Side-chain replacements in a minibinder against the thioesterase THEM4

The starting design is a 64-residue minibinder of four helices, set against the acyl-coenzyme A thioesterase THEM4 from Gordonia. All structures and binding effects described here are computed, not measured.

Target sequence, possibly one domain of the protein: MVPDELDVLERHPKTSEPGELMRPHNMTCFGCGPESPHGLHLEMYAGEGFSVDAKMPVQQWMEGGPGVIHGGILSSAFDDVMGMTPRLIGPAAVTAHLQVDFLQPIPVGKTLHLHAEILGKQRRKIYVEGVAHLGDPERPVARANGLFVQIDVRAHFADHVENSAKAAEYLGGKPQL

Starting design: MFNFTDEEAKKIFRKAHDEYLDYLGVSEEDQEEILKEWSPDRLMLFIAFVAGVSLEEMEEAKNQ

Modelled complex:
């Protein structure tokens, strides 16, 4: 639930301008990492204000029920697009809560249009909404609400980067499957 | 293992801090501690997997 009183938001001066392709969360992120071997490989564009847009063709391997997207795949796409919106204001944030409403079936072969925007921020809590449609923004097929919490990236990740799938490659090893 | 000298790795990290890590929340104080204490490999792994910087971008920064 979004609080009644919210902080003043400003775009970070070094963040992407509207229309620009945004840098991925990291090179192996399941959602947007270009080097993720099994990820969604989302390309996300900064929008006006505090919004991010992406398009995701629904491929056969994303199937849940016959001929329709798996709800978990849709949820991962929302998480990544919504989780990119904090990059518009600065400090890194991680998902604390994600709620998805599945309104209509989403057929394999269609393209999902995902739009996320920050609803507000209170201290380190960033409230984000997402909407998905199949080309008509007046007819959403899914909606999401999320809470992202700004974190200390050094404290959160520094001791775990060696566990990344690509770390072994950089250190002269081979990944194990 | 990355093929960067200690000085090359620190140079790349400082550039990444200016362009990416600062706005992700890595303070200048954090940078000073990191550069003092971390190996070149750990510097590069952190940049690659926290800020989304490719190995190609790191090689380009080395030559600037």

The binder's third helix lays Leu45, Phe46, Phe49 and Val50 against a largely nonpolar target surface that includes Val153, Phe157, Val161, Ala167 and Tyr170. Its second helix offers Asp30 and Glu33 to the target's Arg154, while its first lies beside the target's Lys14, Arg23 and Arg87. Each mutant is made from, and compared with, the best design so far, called the working design.

1. Arg42→His alters a third-helix residue that hydrogen-bonds to the backbone of the target's Ala158 and forms a salt bridge with Asp159. The mutant ranks worse and is set aside. It has no reliable pose, but histidine, shorter and mostly uncharged, probably cannot supply arginine's reach or ion pair.

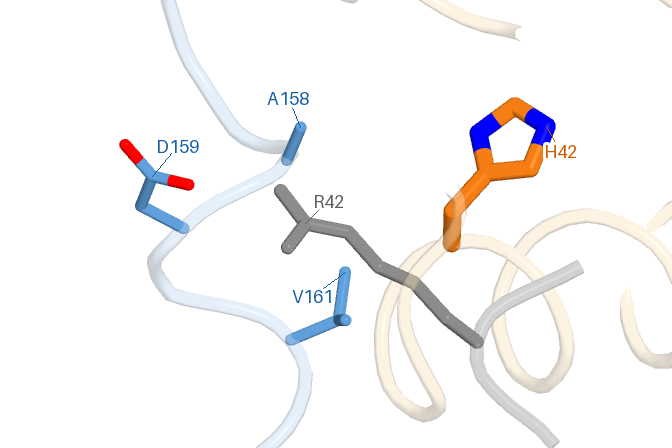
Arg42→His overlaid on the earlier pose beside target Ala158, Asp159 and Val161, with the old side chain gray, the new one orange and target residues blue. These views use one predicted model apiece and draw its polar contacts as dashes; some don't hold up in repeat predictions, and the text doesn't count them.

2. Asp18→Glu, Leu45→Ile and Ala51→Arg come together. Asp18 has a backbone hydrogen bond with the target's Lys14, Leu45 rests against Val161, Ala167, Tyr170 and Leu171, and Ala51 grazes Arg23. The mutant is expected to be a weaker binder and is dropped. Its placement is uncertain; branching close to the backbone may fit poorly at position 45, though any of the three could be responsible.

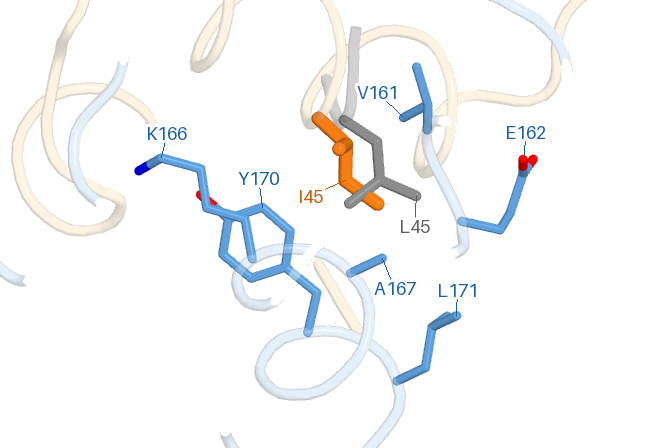
Leu45→Ile among target Val161, Ala167, Tyr170 and Leu171.

3. Tyr23→Gln replaces a first-helix ring lying against the target's His12, Lys14 and Arg87. The modelled interaction gets stronger, and this becomes the working design. Glutamine stays against His12 and hydrogen-bonds to Thr15 and the Arg87 backbone, while the binder's Ala48 and Val50 gain backbone hydrogen bonds with Met27 and Arg87, respectively. A flexible amide seems to suit this polar spot better than a bulky ring.

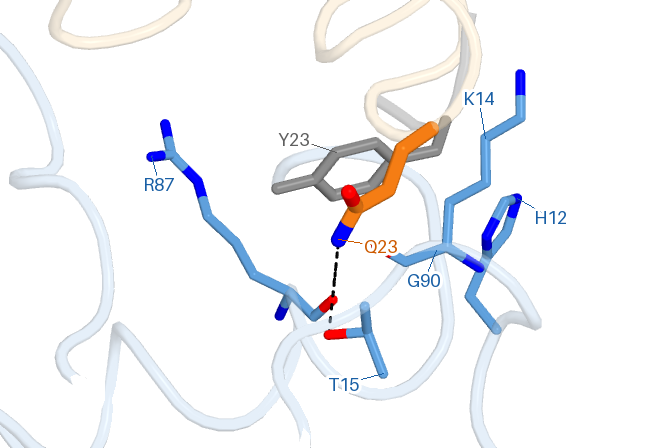
Tyr23→Gln beside target His12, Lys14, Thr15 and Arg87.

4. Met1→His and Phe2→Tyr alter the binder's N-terminus, and Leu55→Phe its fourth helix. Met1 brushes the target's Leu171 and Gly172, Phe2 leans on Tyr170 and Leu171, and Leu55 just reaches Tyr170. This mutant ranks far worse and is discarded. No dependable pose emerges, so crowding near Tyr170 is only a conjecture.

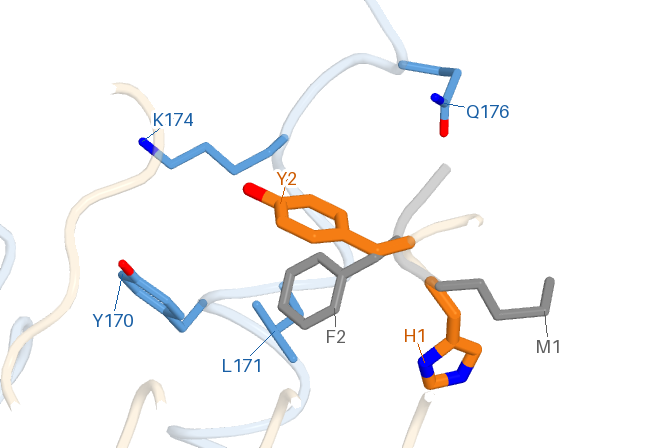
Met1→His and Phe2→Tyr near target Tyr170 and Leu171.

5. The next mutant combines Trp38→Tyr, Asp41→Glu and Leu55→Glu. Trp38, in a loop, contacts the target's Arg154 and Phe157, Asp41 lies against Leu171, and Leu55 skims Tyr170. The set is expected to help and is carried forward. Tyr38 retains Phe157, Glu41 makes only glancing contacts, and Glu55 both packs against and hydrogen-bonds to Tyr170. The binder's Arg42 gains contact with Phe157 and a salt bridge with Glu162, though Leu24 and Phe46 lose their contacts with Ala92 and Val153. The new polar pairings may explain the gain, but no replacement can be credited alone.

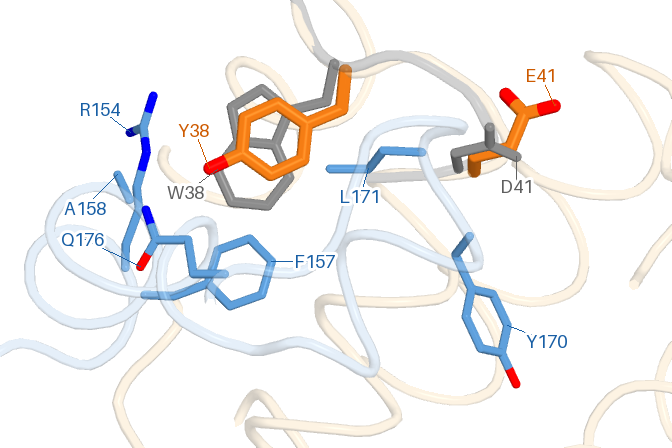
Trp38→Tyr and Asp41→Glu near target Arg154, Phe157, Tyr170 and Leu171.

6. Leu45→Tyr and Phe46→Glu in the third helix accompany Glu57→Phe in the fourth. Leu45 sits among the target's Phe157, Ala167, Tyr170 and Leu171, Phe46 touches Arg154 and Phe157, and Glu57 pairs with Arg23. The modelled interaction gets much weaker, so the working design stands. The mutant cannot be placed with confidence. Added bulk, a charge on a nonpolar face and the removal of an ion pair are all plausible causes.

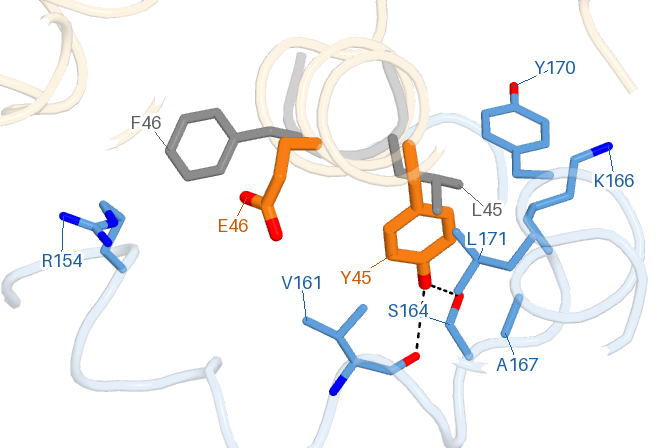
Leu45→Tyr and Phe46→Glu near target Arg154, Ala167, Tyr170 and Leu171.

7. Leu24→Asp, Gln31→Ala and Phe49→Met fall on successive helices. Leu24 rests on the target's Arg87, Gln31 has no stable target contact, and Phe49 meets Phe157, Ser164, Lys166 and Ala167. Expected to be a stronger binder, the mutant takes over as the working design. Asp24 forms a salt bridge with Arg87 and a backbone hydrogen bond with Ala92, Ala31 stays clear of the target, and Met49 touches Asn26, Phe157 and Lys166. The binder's Met44, Leu45 and Ala51 also gain contacts. Charge complementarity at 24 and flexibility at 49 may both contribute, but they are not separated here.

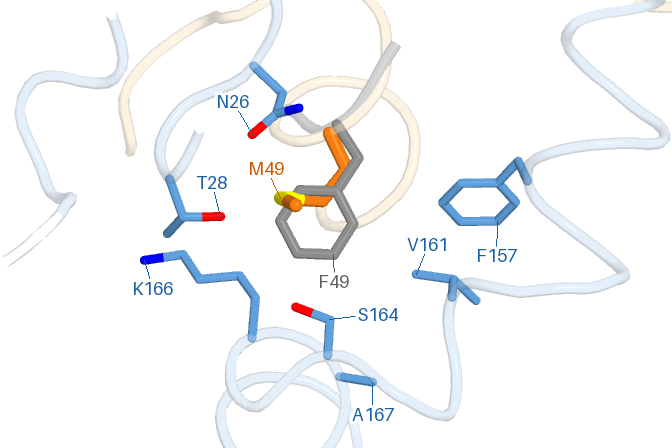
Phe49→Met among target Asn26, Phe157, Ser164 and Lys166.

8. Phe46→Leu shrinks a side chain that lies against the target's Arg154 and Phe157. This is expected to hurt badly and is not kept. Leucine reaches Phe157 but not Arg154; the binder's Met49 also loses Phe157, and Gln23 its hydrogen bond to Thr15. The broad ring probably spans both target residues in a way that an aliphatic side chain cannot.

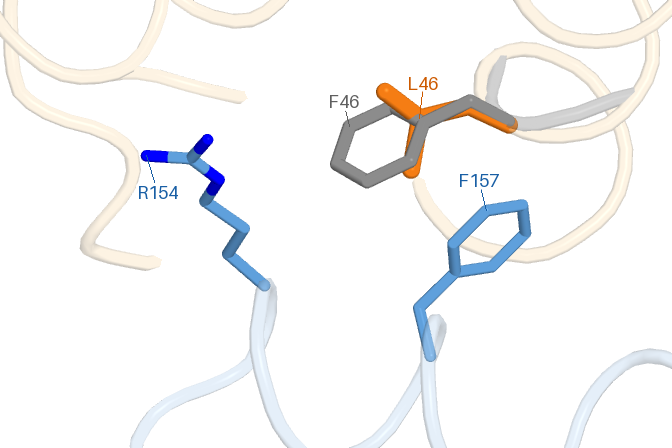
Phe46→Leu beside target Arg154 and Phe157.

9. Leu35→Met concerns a second-helix residue with no lasting target contact. The mutant ranks better and becomes the working design. Methionine makes no steady contact either, while the binder's Asp18 loses a salt bridge with Lys14 and Ser54 leaves Met27. The contacts do not explain the improvement.

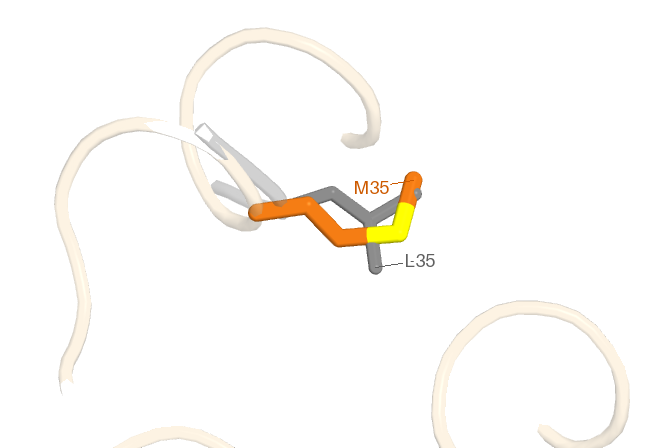
Leu35→Met, with no target residue close enough to draw.

10. Ile34→Phe, Leu45→Ile and Ala48→Ser are made together. Ile34 touches the target's Arg154, Leu45 is surrounded by Phe157, Val161, Lys166, Ala167, Tyr170 and Leu171, and Ala48 meets Tyr170 and shares a backbone hydrogen bond with Met27. A much weaker binder is expected, and the replacements are dropped. There is no trustworthy pose. Every mutant lacking Leu45 has fared worse, which suggests a shape-selective site, although each carries other replacements.

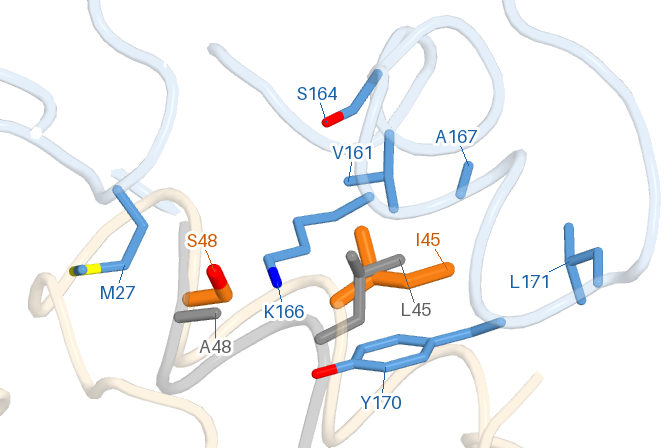
Leu45→Ile and Ala48→Ser near target Met27, Val161, Ala167 and Tyr170.

11. Met58→Phe exchanges a fourth-helix residue resting on the target's Tyr170. The ranking is about the same, and methionine stays. The ring finds no steady contact and the binder's Glu55 stops packing against Tyr170, but Tyr20 and Gln23 gain hydrogen bonds with the target's Arg23, perhaps offsetting the loss.

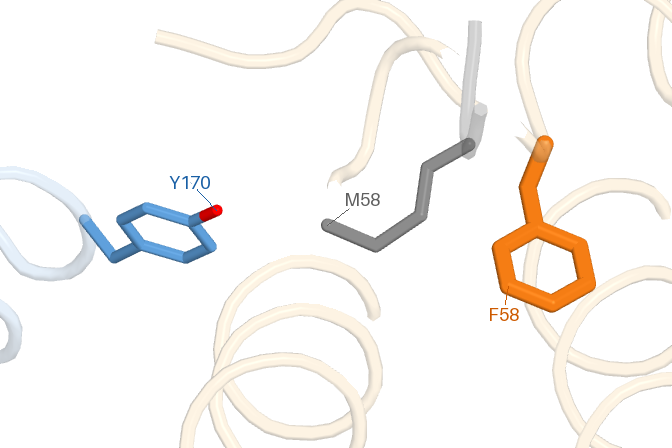
Met58→Phe near target Tyr170.

12. Lys36→Glu reverses a charge on the second helix, at a position without persistent target contact. The modelled interaction is essentially unchanged, so lysine is retained. Glutamate likewise finds no partner, and the binder's Tyr20 and Glu33 adjust their contacts only a little. This position is probably too remote for its charge to matter.

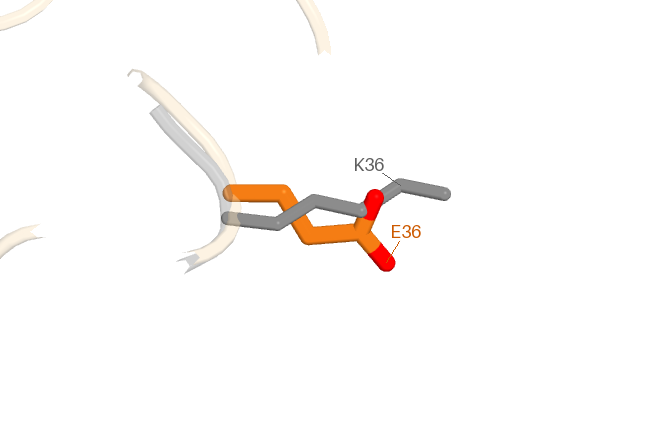
Lys36→Glu, with no target residue near enough to be shown.

13. Glu33→Ser, Arg42→Lys and Ala51→Leu alter residues with polar contacts. Glu33 pairs with the target's Arg154, Arg42 lies on Phe157 and pairs with Glu162, and Ala51 has a backbone hydrogen bond with Arg23. The mutant ranks far worse and is set aside. Ser33 makes only a hydrogen bond to Arg154, Lys42 merely brushes the surface, and Leu51 has no stable contact. The binder's Leu45 also loses Phe157, and Phe46 loses Arg154. Lost ion pairs and looser packing probably share the blame.

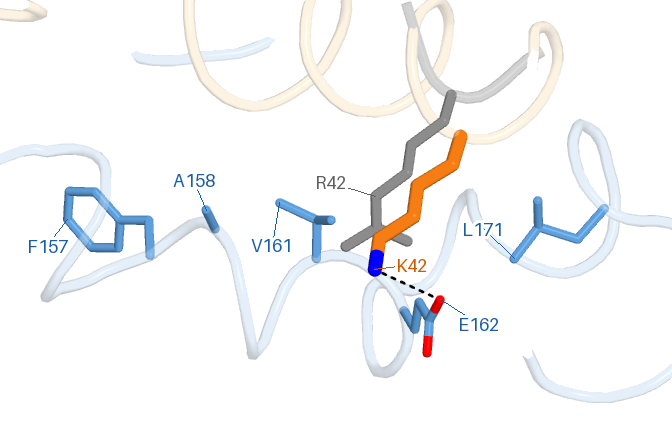
Arg42→Lys beside target Phe157, Ala158, Val161 and Glu162.

14. Phe2→Trp joins Asp22→Glu and Asp24→Met. Phe2 leans on the target's Tyr170, Asp22 forms a salt bridge with Lys14, and Asp24 now pairs with both Arg23 and Arg87. The combination is expected to hurt greatly and is not adopted. Trp2 and Glu22 keep their predecessors' contacts, whereas Met24 only rests against Arg87; the binder's Ala51 and Glu55 lose contacts too. Removing the acid between the arginines is the likeliest cause, though it is not tested alone.

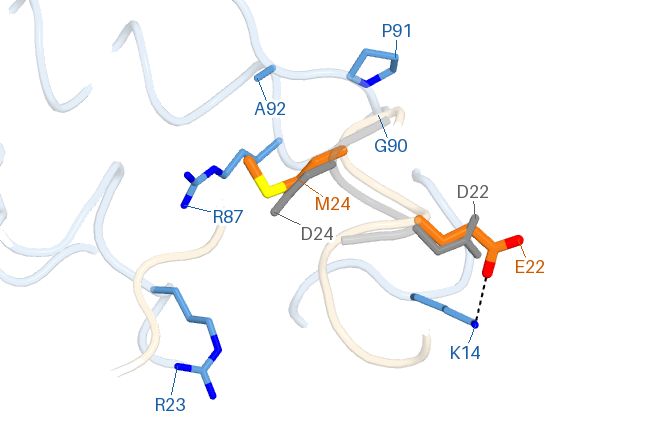
Asp24→Met and Asp22→Glu near target Lys14, Arg23 and Arg87.

15. Met49→Gln puts an amide where methionine touches the target's Asn26, Phe157 and Lys166. The mutant ranks about level, and the working design keeps methionine. Glutamine gives up Phe157 but hydrogen-bonds to Asn26, Thr28, Ser164 and the Met27 backbone. At this partly polar site, the new bonds may roughly repay the lost nonpolar packing.

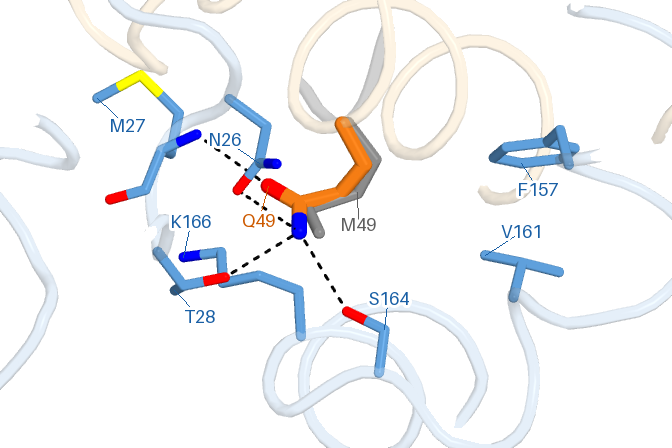
Met49→Gln among target Asn26, Met27, Thr28, Phe157 and Ser164.

The best design overall is mutant 9, which carries Tyr23→Gln, Leu24→Asp, Gln31→Ala, Leu35→Met, Trp38→Tyr, Asp41→Glu, Phe49→Met and Leu55→Glu. It ranks far better than the starting design, and its interface is predicted with confidence.

Final design: MFNFTDEEAKKIFRKAHDEYLDQDGVSEEDAEEIMKEYSPERLMLFIAMVAGVSEEEMEEAKNQ

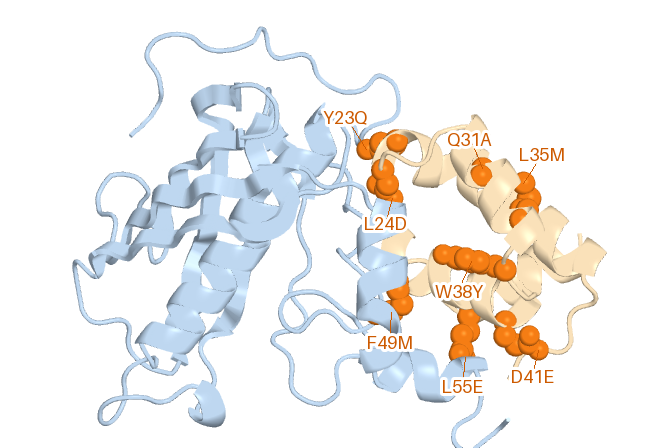
The final complex, with the target pale blue, the binder pale orange and side chains that differ from the start as orange spheres.

For this target, the predictions favor a nonpolar third helix surrounded by well-matched polar groups. At the centre, they favor an aromatic ring at binder position 46, against the target's Arg154 and Phe157, and arginine at 42, within reach of Glu162. Leucine at 45, between the target's Phe157 and Tyr170, also appears important, though it is never varied alone. Position 49 accepts a flexible chain, either methionine or glutamine.

Around this core, the predictions favor glutamine at binder position 23, hydrogen-bonding to the target's Thr15 and Arg87 backbone. With less certainty, they favor acids at 24, facing Arg23 and Arg87, and at 30 and 33, facing Arg154, along with glutamate at 55 beside Tyr170. Binder positions 36 and 58 tolerate the replacements tried, and methionine is preferred to leucine at 35 for reasons that remain unclear. The changes to avoid, on these predictions, are shrinking the ring at 46, shortening Arg42, reshaping Leu45 and removing the acids that face the target's arginines.